Substitutions in a minibinder against a bacterial PHA accumulation regulator

The target was a PHA accumulation regulator DNA-binding N-terminal domain-containing protein, possibly a single domain of it: MLEEKGTLPFGIERDGAVHRKYTLREQLVCDAIEVFDSDDAERAGKSDSFFGVCVMAQRLSVDGIPQEEITTALLMTMRQTDFNELAAADKRLEEKRRTFRGAAEAAAKAPDSVGEAGA

The starting design was a 65-residue minibinder: SDDDVVDIIKFAMKHIIGEPEVAEEFREFLRTNPPTLANIVRFLEEKGNATPEFRAELEEFAKRA

Computed backbone of the complex, before any changes:
């Protein structure tokens, strides 16, 4: 599973402490299903931007914050600078996905390849 | 593709989430069936609404399945 790790510039406050270290995993089909199962489904169906925040909340973990507290509502309250860091991480994940897909396609099209052990 | 499945789930959110009984049936369907484009199209063909706009867009998804 592809991931990006980083540090939020300001961080999220919980019980008087500020938490900055995050991991953002790649998007999975289950993330969209979970959004459909949530109270946010109607708004997410009408707004791609809001859908993206809902999916981001499923994909984000922050060291020191229980996963059940990483919600769409929490992300909607983040400082823009912190959210921009997550957007940058998401972009790096997409670049990784494209590189991984490109390597897999090249390996599949090279019948003399021994299954490319390094990939 | 994964993008098609995400797209059809967003389509379902737009059109069926406001019908609580159908929406709950869809949630149960997603818990008990592989979330493939073909499976979701089949569910929506049977349980979705009859409006021409819904049916036309669903037919486009069906062509991708």
């Amino acid at each position: 599973m592809l991931e990006e790790k980083g540090t939020l510039p300001f961080g999220i406050e919980r019980d008087g402490a500020v938490h900055r270290k995050y991991t953002l995993r790649e998007q999975l089909v289950c993330d969209a299903i979970e959004v459909f199962d949530s109270d946010d489904a109607e708004r997410a169906g009408k707004s791609d931007s809001f859908f993206g925040v809902c999916v981001m909340a499923q994909r984000l973990s922050v060291d020191g914050i229980p996963q059940e507290e990483i919600t769409t509502a929490l992300l909607m309250t983040m400082r823009q600078t912190d959210f921009n860091e997550l957007a940058a991480a998401d972009k790096r994940l997409e670049e990784k996905r494209r590189t991984f897909r490109g390597a897999a396609e090249a390996a599949a099209k090279a019948p003399d390849s021994v299954g490319e052990a390094g990939a | 593709s994964d993008d098609d499945v995400v797209d059809i789930i967003k389509f379902a959110m737009k059109h069926i989430i406001g019908e609580p009984e159908v929406a709950e049936e869809f949630r149960e369907f997603l818990r008990t069936n592989p979330p493939t484009l073909a499976n979701i199209v089949r569910f929506l063909e049977e349980k979705g609404n009859a409006t021409p706009e819904f049916r036309a867009e669903l037919e486009e998804f069906a062509k991708r399945a």

The site was largely helical. Target V29, A32, I33, F36 and F51 offered a hydrophobic surface, bordered by the acidic D37, E42 and D48. The binder met it with its first two helices and the loops following them. All structures and binding changes described here are a model's predictions, and none was observed experimentally.

Each variant was made from, and compared with, the best design so far, called the reference. Substitutions always refer to the binder.

1. I9E made the design less likely to bind, by the model. I9, in the first helix, had rested against target A32, whereas the glutamate variant could not be placed reliably. Burying a charge on this nonpolar surface was probably costly.

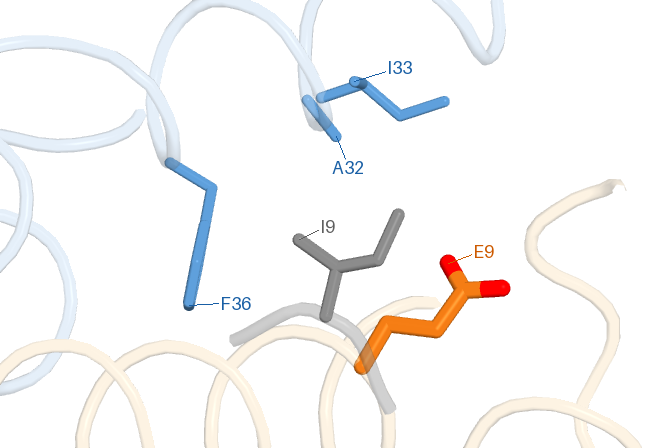
I9E overlaid on the reference pose near target A32, I33 and F36, with the old side chain gray, the new one orange and target residues blue. Dashes in these pictures mark polar contacts in a single prediction; the text follows the consensus of the predictions, so the two can differ.

2. I17A was predicted to make binding far more likely. In the loop after the first helix, alanine reached the same target residues as isoleucine: F36, A41 and E42. Contact with target G45 passed from binder M13 to K14. The smaller side chain may have let the loop settle without crowding. This variant became the reference.

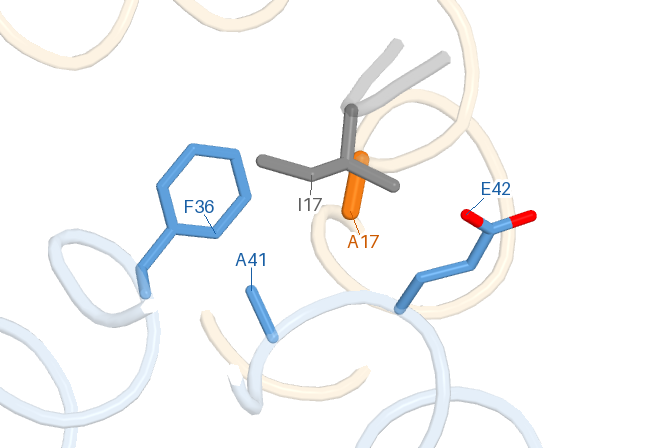
I17A beside target F36, A41 and E42.

3. With F26L, the modelled likelihood of binding fell sharply. F26, in the second helix, had lain against target F36, and leucine left the complex without a dependable arrangement. Contact between the two aromatic rings may have helped seat the helix.

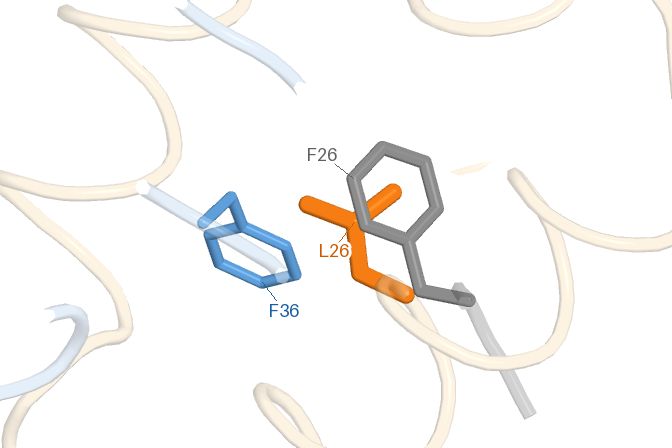
F26L beside target F36.

4. V6F/P35V was far more likely to bind, by the model. In the reference, V6 of the first helix touched only target V29, while F6 spread across target Q27, A32, F51 and V55. At loop position 35, valine kept proline's contact with target I33 but not with V29. Binder M13 regained target G45, and binder R27 lost packing against target D37. The ring's wider coverage was a plausible cause, but neither substitution was tested alone. Both joined I17A in the new reference.

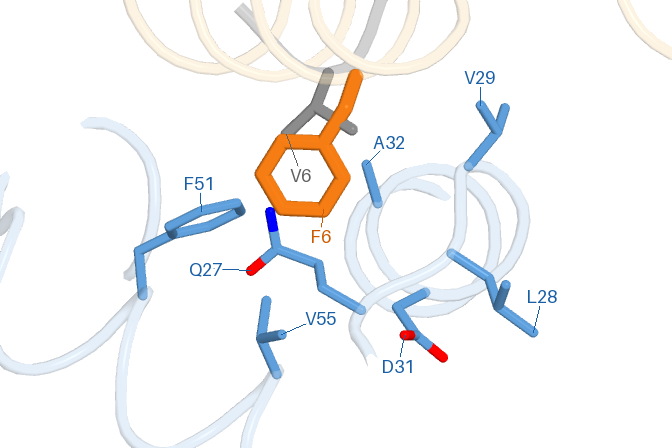
V6F among target Q27, V29, A32, F51 and V55.

5. T51D left the design much less likely to bind in the model. Neither side chain at this loop position held a lasting contact with the target. Yet the binder shifted, breaking the salt bridges from its D3 to target R101 and its R27 to target D37. The effect seemed indirect, and the contacts did not reveal its origin.

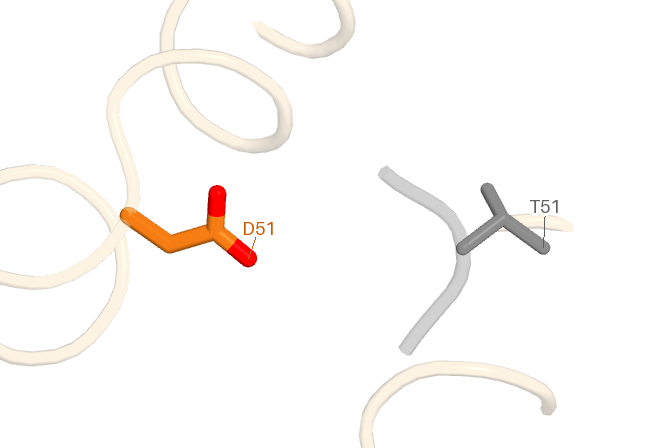
T51D, with the old binder overlaid on the new pose and no target residue near enough to draw.

6. G18S greatly reduced the predicted chance of binding. The loop glycine had only grazed target E42, and serine settled against it. Binder R31 gained a salt bridge to target D37, but binder A17 lost target F36. The loop may have needed a backbone shape that glycine adopts more easily.

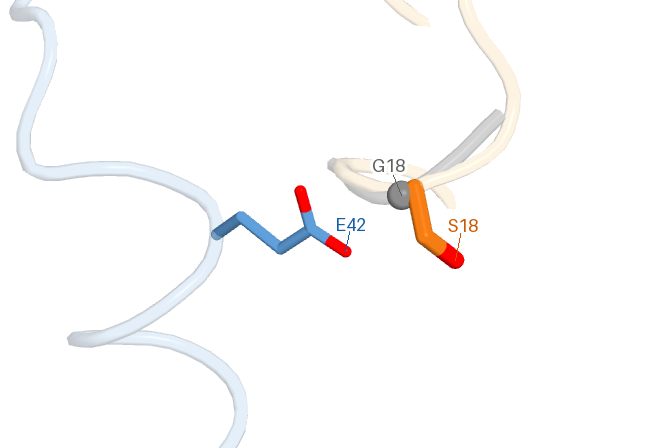
G18S beside target E42.

7. The model rated F26Y far less likely to bind. Where phenylalanine had met target F36, tyrosine yielded no reliable complex. The only addition was a hydroxyl, suggesting little room or no suitable partner for a polar group there.

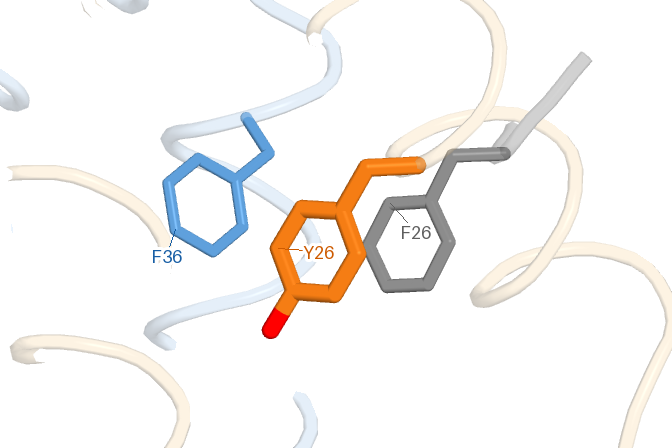
F26Y beside target F36.

8. F26L, now on the reference carrying V6F/I17A/P35V, again made binding far less likely in the model. This time leucine stayed against target F36, which binder L30 also reached. However, binder A17 lost target F36 and A41, and binder M13 lost target G45. Leucine apparently supported the surrounding packing less well than the flat ring.

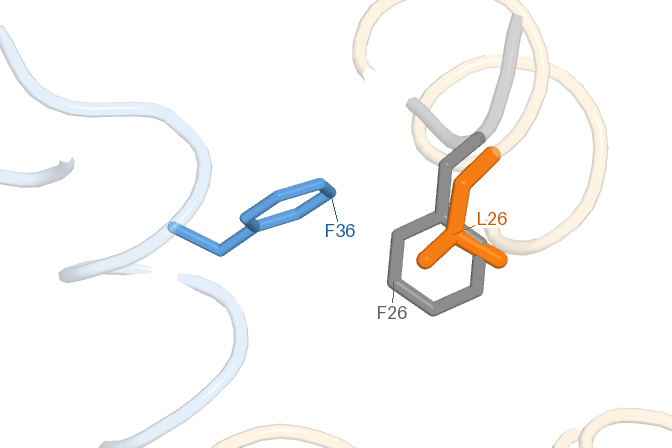
F26L and the neighboring target F36.

9. For I16L, predicted binding became much less likely. I16, at the end of the first helix, had touched target F36, but leucine held no consistent contact. Binder A17 and A23 also lost F36, and A17 lost target A41. Since the two side chains are isomers, the position of the branch probably mattered.

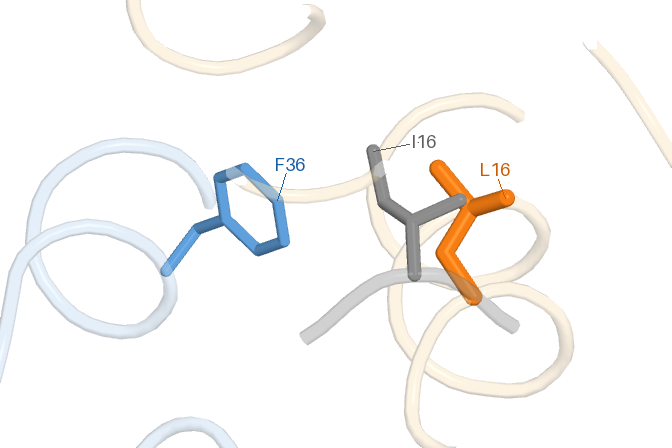
I16L beside target F36.

10. A17R was far less likely to bind, according to the model. Alanine had fitted against target F36 and A41, whereas arginine gave no trustworthy placement, despite the acidic target E42 nearby. Together with the isoleucine result, this suggested a space best suited to a small residue.

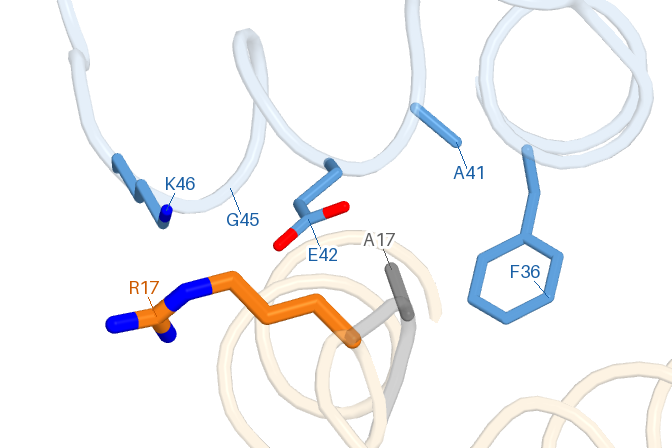
A17R overlaid on the reference pose near target F36, A41, E42, G45 and K46.

11. R27H lowered the computed likelihood of binding steeply. From the second helix, arginine had packed against target F36, hydrogen-bonded to its backbone and formed a salt bridge with target D37. Histidine touched both residues and hydrogen-bonded to D37, but lacked the backbone bond and the salt bridge. Binder F6 gained target D31, while binder A17 lost F36. The shorter, mostly neutral histidine probably could not replace arginine's reach and charge.

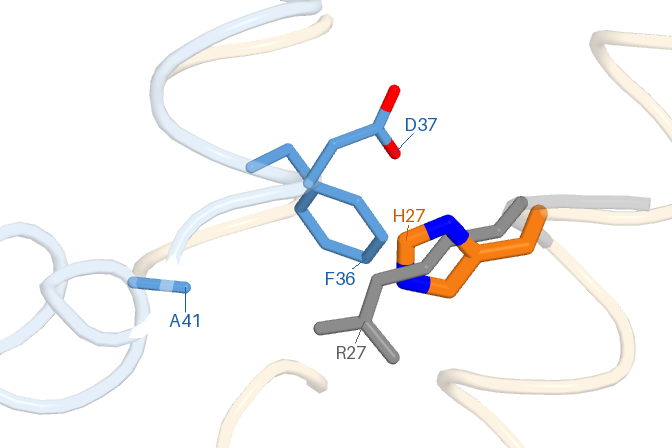
R27H near target F36, D37 and A41.

12. G18S/N49Y came out far less likely to bind in the model. S18 again leaned on target E42, and binder A17 again lost target F36. Loop position 49 made no lasting target contact as either asparagine or tyrosine. G18S alone had behaved similarly, so tyrosine offered no evident rescue, though its own effect was unresolved.

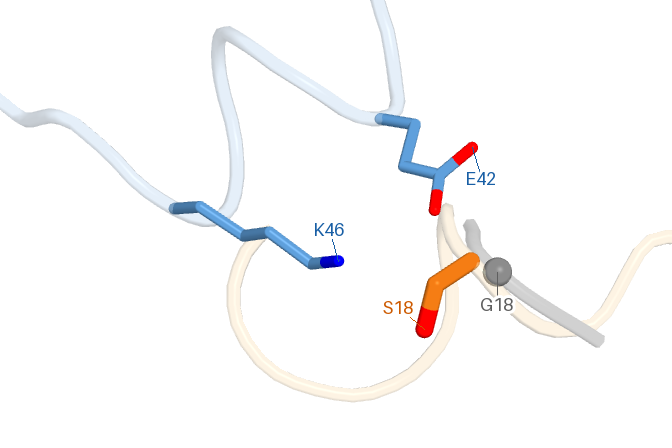
G18S near target E42 and K46.

13. With R27F, binding was predicted to be much less likely. The model found no convincing arrangement. Phenylalanine could supply neither arginine's hydrogen bond to the target F36 backbone nor its salt bridge to target D37. As with histidine, a ring seemed a poor substitute for those interactions.

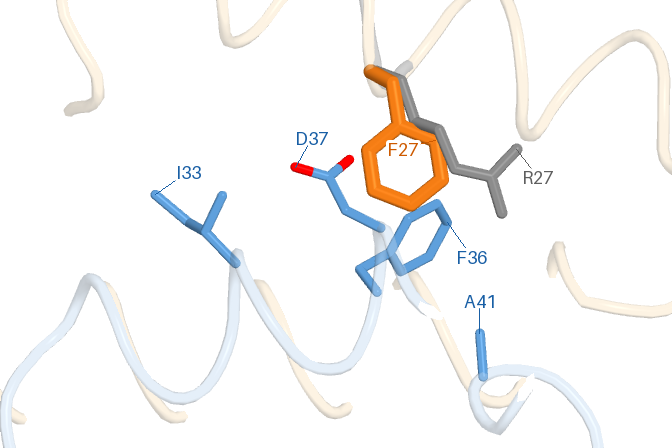
R27F overlaid on the reference pose near target I33, F36, D37 and A41.

14. D2Y/L30P made the design far less likely to bind, by the model. D2, in the first helix, had touched target V29, and L30, in the second, had just brushed target I33. The variant's placement was uncertain. Proline may have disrupted the second helix, but the two substitutions could not be judged separately.

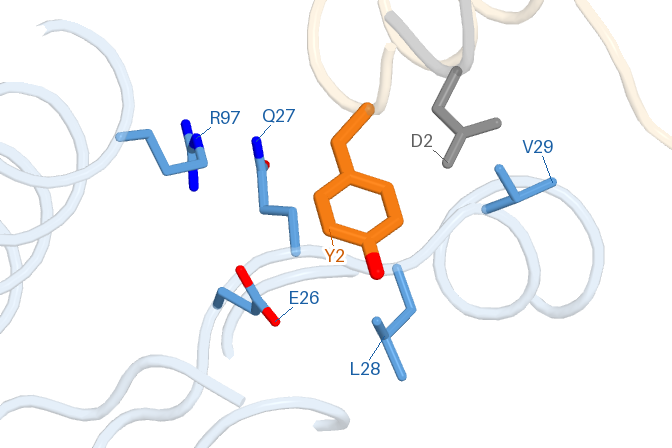
D2Y near target Q27, L28, V29 and R97.

15. D3W sharply cut the modelled chance of binding. D3, near the start of the first helix, had formed salt bridges with target R97 and R101. With tryptophan, no reliable complex emerged, probably because a bulky neutral ring could not balance those positive charges.

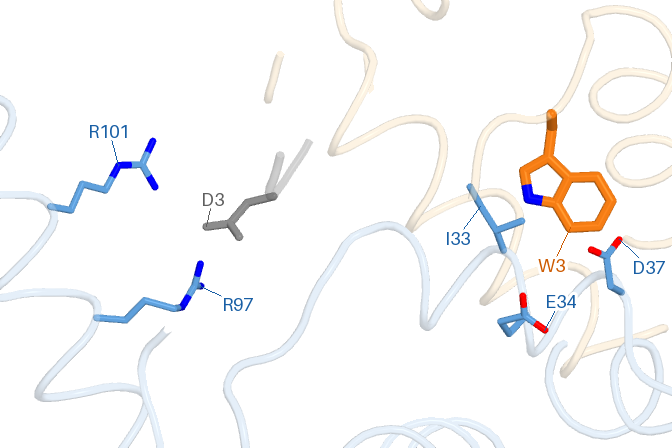
D3W overlaid on the reference pose near target I33, D37, R97 and R101.

16. The model judged D7E/G18S much less likely to bind. D7, in the first helix, had no persistent target contact, and G18 had only skimmed target E42. The variant could not be positioned with confidence. G18S might have accounted for the decline, leaving the role of D7E unknown.

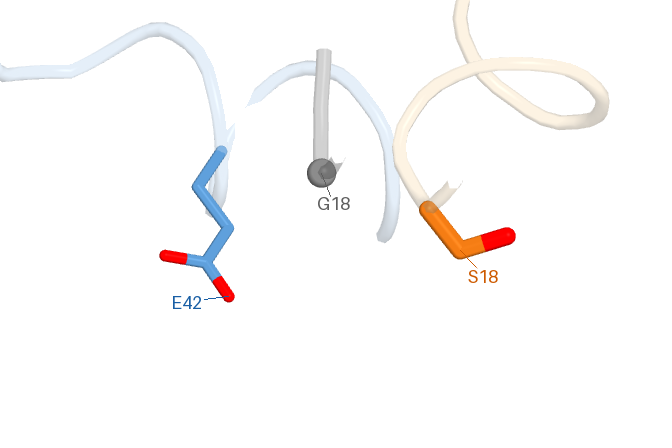
G18S and the adjacent target E42.

17. K10Q/K14S was predicted to be far less likely to bind. Both positions lay in the first helix. Q10 kept lysine's contact with target F51, but its salt bridge to target D48 became a hydrogen bond. S14 packed against target G45, which K14 had scarcely reached, while binder M13 lost G45 and binder A17 lost target F36. Removing two positive charges near an acidic surface may have hurt, although neither substitution was isolated.

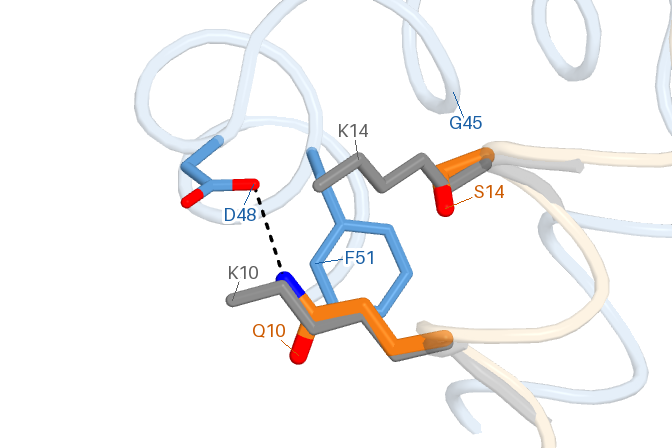
K10Q/K14S near target G45, D48 and F51.

18. For K10Q/F26Y, the computed likelihood of binding dropped greatly. K10 had engaged target D48 and F51, and F26 had met target F36, but the variant had no dependable placement. F26Y alone had done the same, so this said little about K10Q itself.

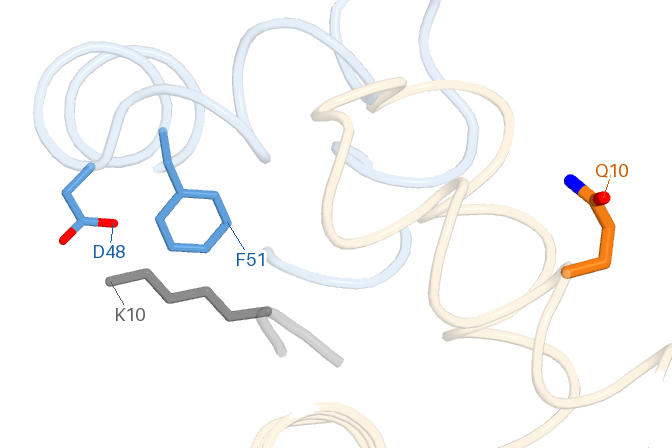
K10Q overlaid on the reference pose near target D48 and F51.

The best design overall carried V6F/I17A/P35V. By the model, it was far more likely to bind than the starting design, and its interface was predicted with confidence.

Its sequence was: SDDDVFDIIKFAMKHIAGEPEVAEEFREFLRTNPVTLANIVRFLEEKGNATPEFRAELEEFAKRA

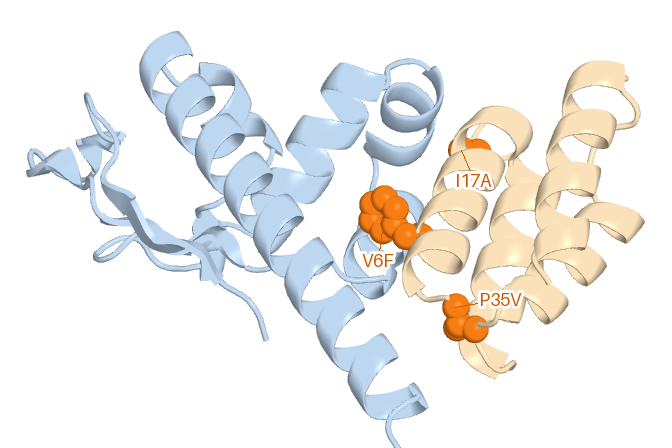
The final complex, with the target pale blue, the binder pale orange and side chains that differ from the start as orange spheres.

The predictions favored a closely fitted hydrophobic center around target F36, built from binder M13, I16, A17, A23 and F26. Position 16 did better with isoleucine than leucine, 17 with a small side chain, and 26 with phenylalanine rather than leucine or tyrosine. M13 spanned much of the site but was never varied. Further along, nonpolar I9 covered target A32 and I33, and aromatic F6 reached target F51 and V55, although F6 was favored only as a pair with V35.

Around this center, the predictions favored complementary charges: binder D3 facing target R97 and R101, and binder R27 facing target D37 while bonding to the F36 backbone. Lysine at binder position 10 probably suited target D48, on less direct evidence. The changes to avoid were a charge at binder position 9, bulk at 17, serine for glycine at 18, rings at 3 or 27, and aspartate at 51, even though that position lay away from the target.